# Designing a minibinder for ribosomal protein L7/L12

The target is the 50S ribosomal protein L7/L12 from Clostridium.

Target sequence: MVQNKFLQFLSLTKKAGHLIEGYNKCEEAVIKKTVYAVIISCDASENSKNKFKVKCEKNNIPFIEGYNEKELGSVLGREFIKILAVKNEGMANKLLKLWNDSQEH

Starting minibinder sequence: MSKEEKVRAIIDRVLEEAKKKRELLSLNDVYDLAKKQISDKEELEILVEVMADYIDVIEEIREEVAQ

This is the structural model for those sequences.
């Protein structure tokens, strides 16, 4: 079984203390530009996804829409996760690369 | 030796020991073991950033150990 490199590195990002969890905290961090990437679950509401996409574009913060809420949750020790933000630029860039590599299929 | 070279040398030693002992280490396990050998703040930041480069190597070691 092939391990998911993106989710594996996301787990490390949380372990290193560079991950913000939750809608309100992530929204605040995007507006304040203290994060370098946002990840939202694919099964979050379209309204939530569109609102965050707009805010990320305005603040030049990359936006990833992927994995369902249970996949994100289980990797991070939660039942489900709808939205995450990354506080470390280097780790955010690596997550973006891993995401882009996974989308070639 | 640059700070990045020192950090990578520490990771390499962690991986070599795991291979010799036939231990199955996750990315997080390798990070934890390497972090214990680092006290410099800049080197700790470098550790976080370079760990992505080791995802494939860790997978290869896990596959070799599982054979």

All structures and binding effects described here are predicted by computation, not measured in a laboratory.

## The surface around target F9 and L12

Is the binder mutation M51Q likely to harm binding?

Result: Yes, it is predicted to be very harmful. In the binder's helix 3, M51 rests against target L12, and glutamine keeps that contact. The likely problem is chemistry: a polar amide is a poor replacement for a greasy side chain next to leucine. The starting design remains the template, meaning the best design so far, on which each variant is built and against which it is judged.

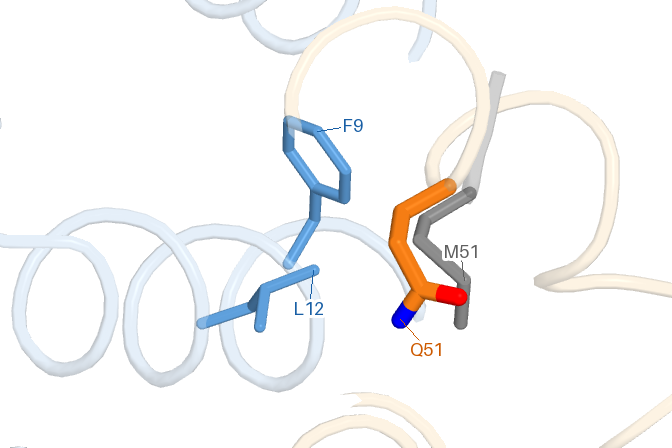
M51Q beside target F9 and L12, with the old side chain in gray, the new one in orange and target residues in blue. Here and below, any dashes link polar atoms that lie close in one sampled model; a bond that most other predictions lack is treated as absent in the text.

Is the effect of A52M on affinity enhancing, neutral or detrimental?

Result: Detrimental, in the prediction. Binder A52 sits against target F9 and K94. Methionine keeps both and extends to target K97 and L98, while the backbone of binder E49 gains a hydrogen bond to K94. However, binder D53 loses its salt bridge to K94, and binder N28 leaves target L12. The extra reach apparently does not repay the disturbance, so alanine stays.

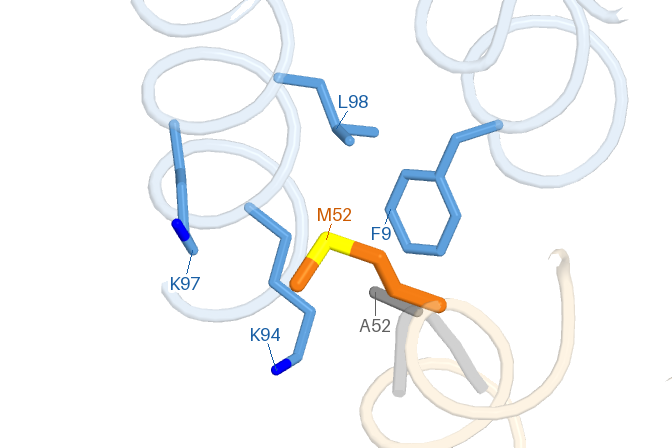
A52M with target F9, K94, K97 and L98.

Does binding drop in the A52N variant?

Result: Yes, predicted binding drops steeply. Alanine has a defined place against target F9 and K94, but the asparagine variant yields no reliable bound arrangement, so there are no new contacts to compare. A larger, polar group may be hard to accommodate beside the phenylalanine ring. The template is unchanged.

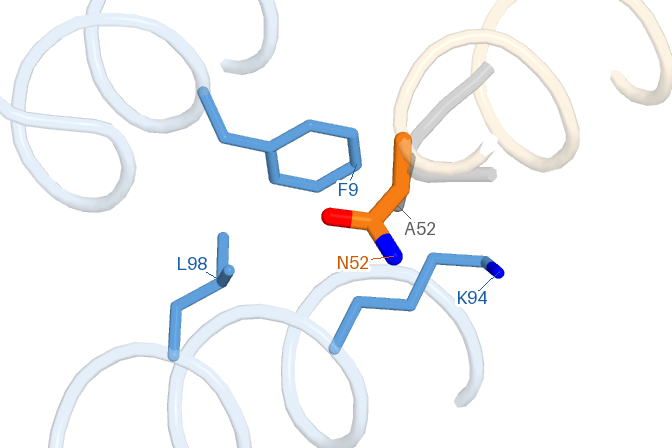
A52N with target F9, K94 and L98.

How would binding shift if the binder took on L27V?

Result: It is predicted to weaken. From helix 2, binder L27 lies against target Q8, F9 and L12, whereas the shorter valine only grazes Q8 and L12. Binder N28 also loses its hydrogen bond to target S11 and its contact with L12. Binder V48 picks up target L12 and A16, and binder I55 trades F9 for Q8, but this seems not to make up for the lost reach. Leucine is kept.

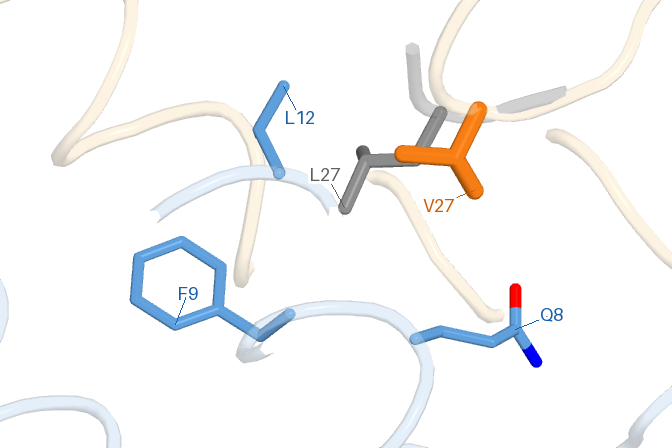
L27V with target Q8, F9 and L12.

## Binder helix 1 and the length of helix 3

Is E16K likely to hurt binding?

Result: No, it is predicted to be neutral. Position 16 lies in the binder's helix 1, where neither glutamate nor lysine makes lasting contact with the target, which may be why reversing the charge matters little. Elsewhere, binder E45 gains a hydrogen bond to target N88 and binder V48 meets target A16, without a clear benefit. The mutation is not carried forward.

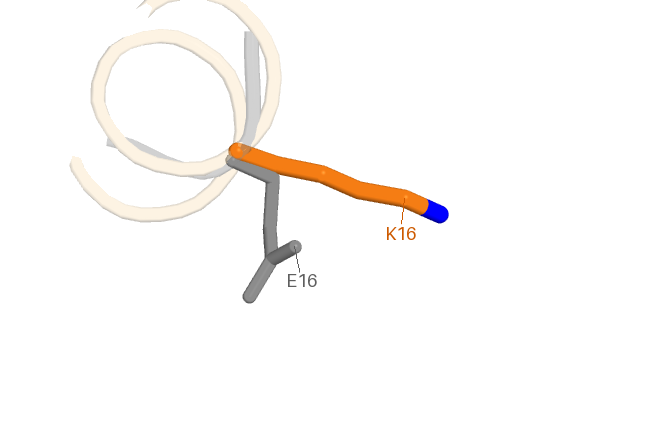
E16K on the binder, with no target residue close enough to be drawn.

How does E45I classify: enhancing, neutral or detrimental?

Result: Enhancing, by the computed comparison. In helix 3, binder E45 has no stable partner on the target, while isoleucine brushes target H18, N88 and M91. Nearby, binder V48 gains contact with target F9, L12 and A16, although binder N28 loses L12 and binder I55 loses F9. Because the isoleucine's own contacts are light, part of the benefit may come from better seating of V48. E45I joins the template.

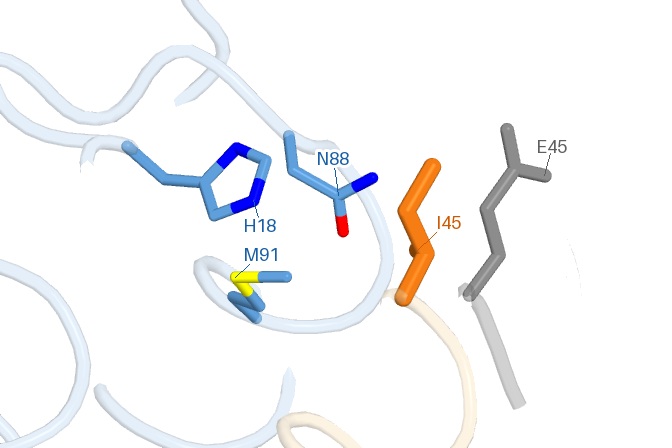
E45I with target H18, N88 and M91.

With A52L on this template, does binding drop?

Result: Yes, modelled binding falls sharply. Leucine retains alanine's contacts with target F9 and K94 and adds target L98. Meanwhile, binder E49 moves from target G90 to K94, binder V48 loses target A16, and the salt bridge from binder D53 to K94 disappears. Methionine, asparagine and leucine differ in chemistry but are all larger than alanine, which suggests that space here is tight. A52 stays.

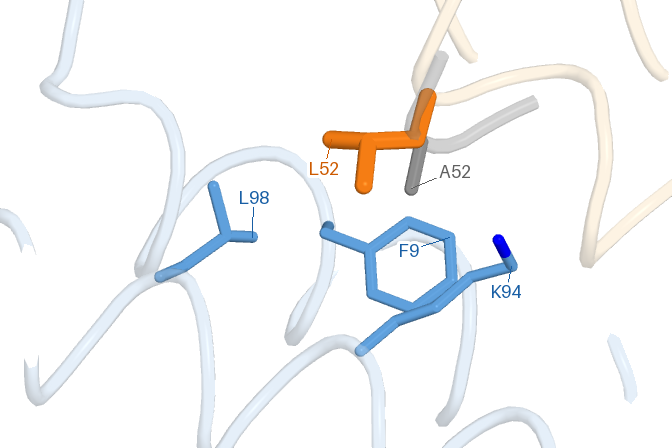
A52L with target F9, K94 and L98.

What would happen to binding with E63W?

Result: It is expected to stay about the same. Binder position 63 lies near the far end of helix 3, and neither glutamate nor tryptophan holds a steady contact with the target. A large aromatic ring presumably offers little unless it has a surface to settle on. The template keeps E63.

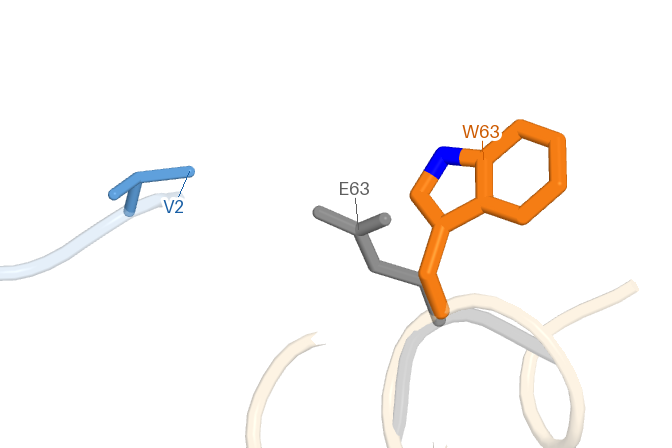
E63W with target V2.

Is E59N likely to be harmful to binding?

Result: No, it is predicted to help. Binder E59, in helix 3, leans against target V2. The shorter, uncharged asparagine instead forms a hydrogen bond with target Q8, and binder N28 regains contact with target L12. Amides can both donate and accept hydrogen bonds, so asparagine suits a glutamine partner, though removing a charge from beside valine may also contribute. The template is now E45I/E59N.

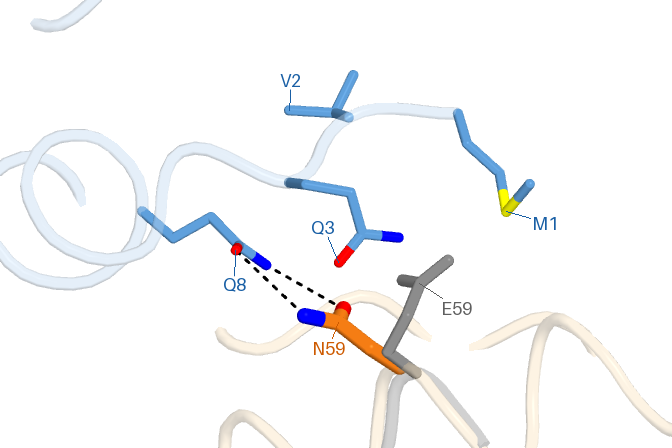
E59N with target M1, V2, Q3 and Q8.

## The target's M91 patch and N terminus

Would V48Y be enhancing, neutral or detrimental to affinity?

Result: Strongly detrimental, according to the prediction. Binder V48, in helix 3, nestles among the hydrophobic target residues F9, L12, A16 and M91. Tyrosine keeps A16 and M91 and reaches target H18, but gives up F9 and L12. The ring seems too large for the space that valine fills, and renewed contact between binder I55 and F9 does not rescue the variant. Valine is retained.

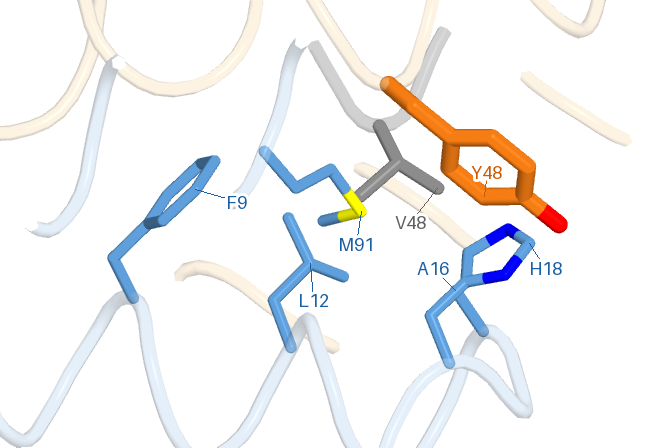
V48Y with target F9, L12, A16, H18 and M91.

Does binding to the target fall with E49I?

Result: No, predicted binding climbs. Binder E49 contacts only target G90, while isoleucine covers G90, M91 and K94. A branched hydrocarbon plausibly suits this stretch of target helix, since glycine leaves the backbone accessible, methionine is greasy, and even lysine has a long nonpolar stem beneath its charge. The template becomes E45I/E49I/E59N.

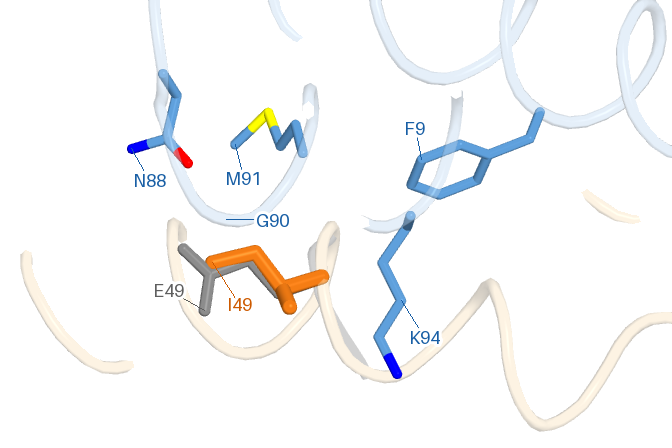
E49I with target F9, N88, G90, M91 and K94.

How would binding respond to E63R?

Result: It is not predicted to shift appreciably. In the current template, binder E63 skims target M1 and Q3, and arginine has no persistent contact at all. Losing those light touches while reversing the charge makes little difference, so they probably contribute little. The mutation is set aside.

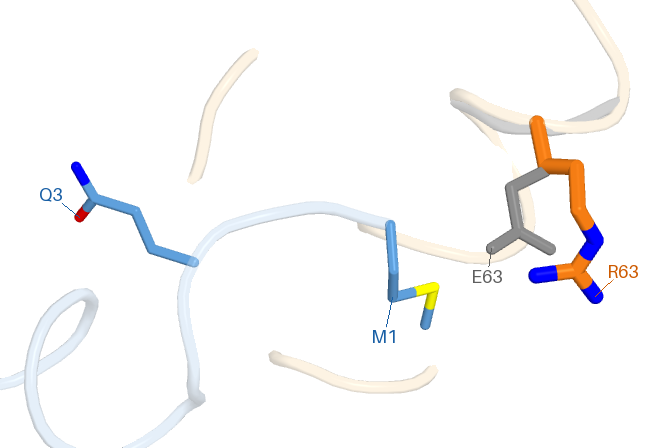
E63R with target M1 and Q3.

Is I45R likely to damage binding?

Result: Yes, it is predicted to be harmful. Arginine gives up the isoleucine's glancing contacts with target H18, N88 and M91. Its neighbours suffer too, as binder V48 loses target F9 and L12 and binder I49 loses target K94. Both glutamate and arginine fare worse than isoleucine, suggesting that a nonpolar residue supports this patch better than either charge. I45 remains.

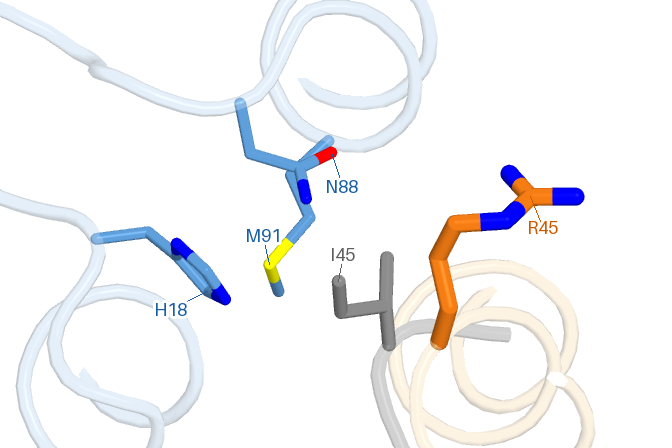
I45R with target H18, N88 and M91.

## Binder helix 2, facing target Q8 to K15

Is L27Y enhancing, neutral or detrimental at the interface?

Result: Neutral, as modelled. Tyrosine maintains leucine's contacts with target Q8 and L12 but not F9. Binder N28 loses L12 and its hydrogen bond to target S11, and binder N59 loses its bond to Q8. The contacts do not fully explain why this costs so little. Tyrosine may be tolerated because it still presses against Q8 and L12, which valine hardly reaches. The template keeps L27.

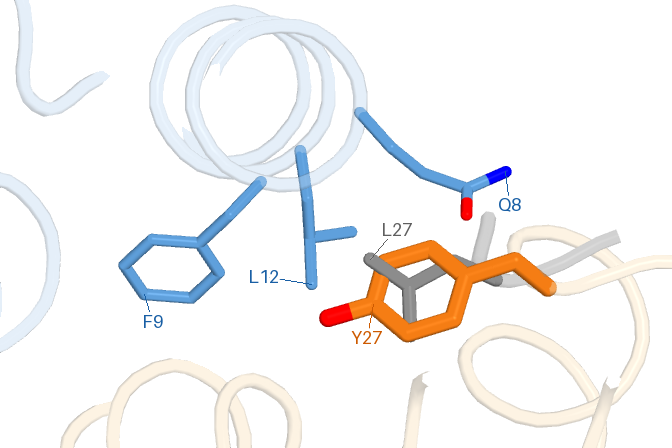
L27Y with target Q8, F9 and L12.

Does the Y31L variant lose binding?

Result: Yes, computed binding drops. Binder Y31 lies against target L12 and K15, and leucine reaches the same residues. The losses appear nearby: binder L27 leaves target F9, and binder N28 loses both target L12 and its hydrogen bond to target S11. The neutral L27Y variant shares those losses, so they are an incomplete explanation. Perhaps the broad ring covers this surface better. Y31 stays.

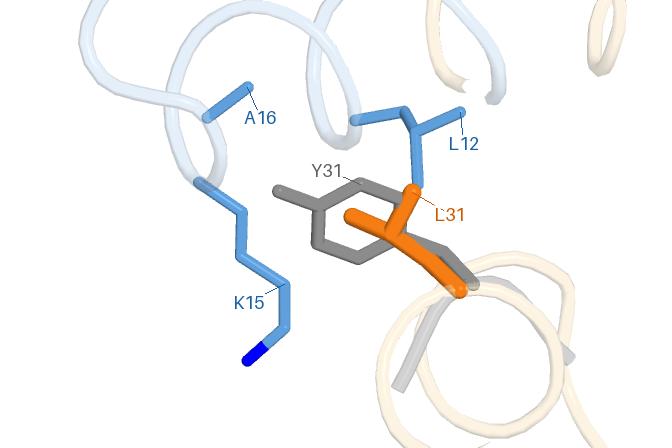
Y31L with target L12, K15 and A16.

How would binding change if the binder carried D32I?

Result: It is expected to hold steady. Binder D32 forms a salt bridge with target K15. Isoleucine replaces this with nonpolar contact to the same lysine, while binder N28 slips away from target L12. Lysine offers both a charged tip and a hydrocarbon stem, and the two ways of engaging it may be worth about the same. D32 is kept.

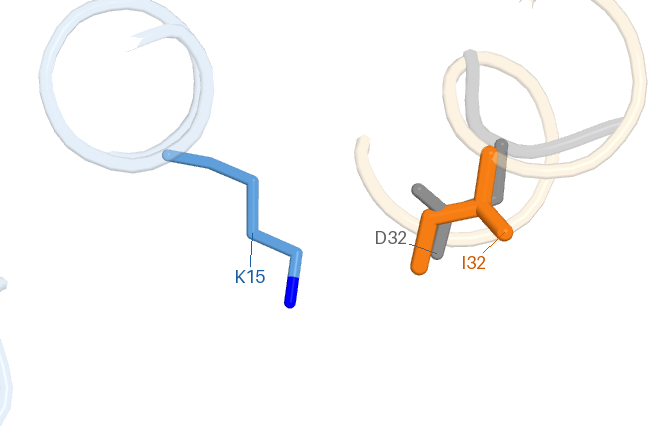
D32I with target K15.

## Binder helix 3 and the target's loops

Is I49H likely to be bad for binding?

Result: Yes, the predicted harm is large. Histidine preserves the isoleucine's contacts with target G90 and M91 and adds a hydrogen bond to N88 in a target loop, but no longer touches target K94. Glutamate also fares worse than isoleucine here, so nonpolar coverage appears more valuable than an added polar bond. The template retains I49.

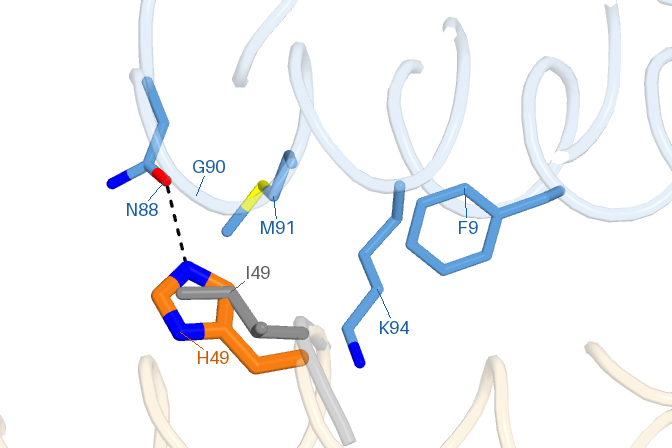
I49H with target F9, N88, G90, M91 and K94.

Does N59H count as enhancing, neutral or detrimental?

Result: Neutral for predicted affinity. Histidine exchanges the asparagine's hydrogen bond to target Q8 for one to target Q3, and also rests against Q3. Binder L27 loses target F9, and binder N28 loses its links to target S11 and L12. Position 59 seems to accept different hydrogen-bonding partners when its side chain is polar and largely uncharged. With no clear gain, N59 stays.

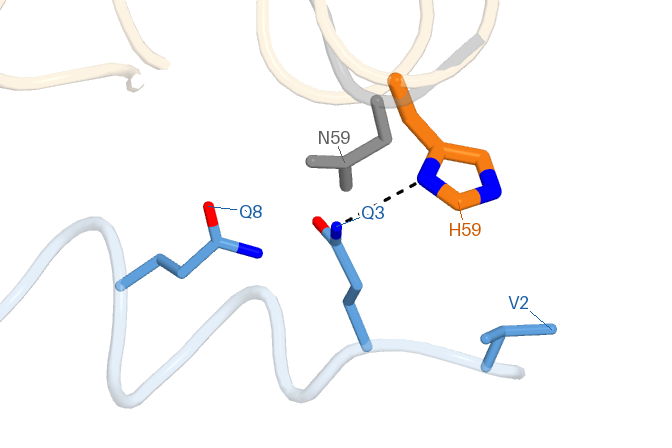
N59H with target V2, Q3 and Q8.

Does binding decline in the E63S variant?

Result: No, it holds steady in the prediction. The small serine loses the faint contacts that binder E63 makes with target M1 and Q3 and establishes none of its own. Tryptophan, arginine and serine all perform much like glutamate, which suggests that this position lies outside the working interface. The template is unchanged.

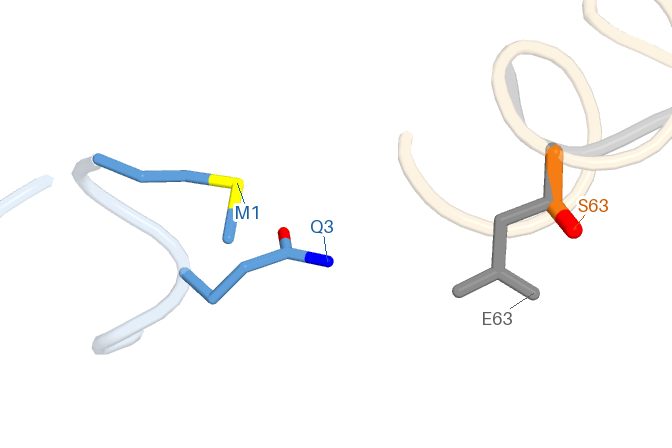
E63S with target M1 and Q3.

## The whole interface

The best design overall is E45I/E49I/E59N. It is predicted to bind far better than the starting design, and its interface is modelled with confidence.

Final minibinder sequence: MSKEEKVRAIIDRVLEEAKKKRELLSLNDVYDLAKKQISDKEELIILVIVMADYIDVINEIREEVAQ

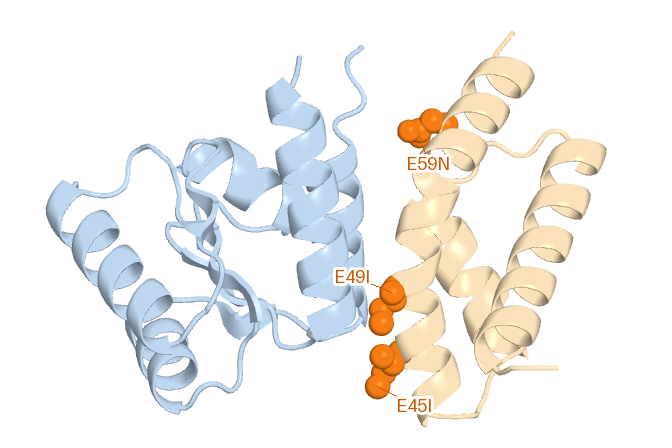
The final complex, with the target in pale blue, the binder in pale orange and the side chains changed by E45I/E49I/E59N as orange spheres.

The predictions favor a closely fitted hydrophobic centre over target F9, L12 and M91. On binder helix 3, that means a compact valine at 48, a nonpolar methionine at 51 and a small alanine at 52. Isoleucines at 45 and 49 extend this surface, the first lightly toward target H18 and N88, the second across target G90, M91 and K94. On binder helix 2, position 27 does best with the reach of leucine or tyrosine, and position 31 prefers tyrosine to leucine.

Around that centre, the favored design places polar partners. Binder N28 and N59 form hydrogen bonds with target S11 and Q8, respectively, while binder D32, D53 and D56 form salt bridges with target K15, K94 and K5. Binder I55 also lies against K5. Where tested, this rim is more forgiving: histidine serves at 59 and isoleucine at 32, and the outlying positions 16 and 63 tolerate the mutations tried.

The predictions argue against enlarging binder position 52, putting a bulky ring at 48, shortening 27 to valine, or placing polar or charged side chains at 45, 49 and 51. Reaching additional target residues is not enough on its own, and the favored side chains are those that fit their space while letting the hydrophobic centre stay seated.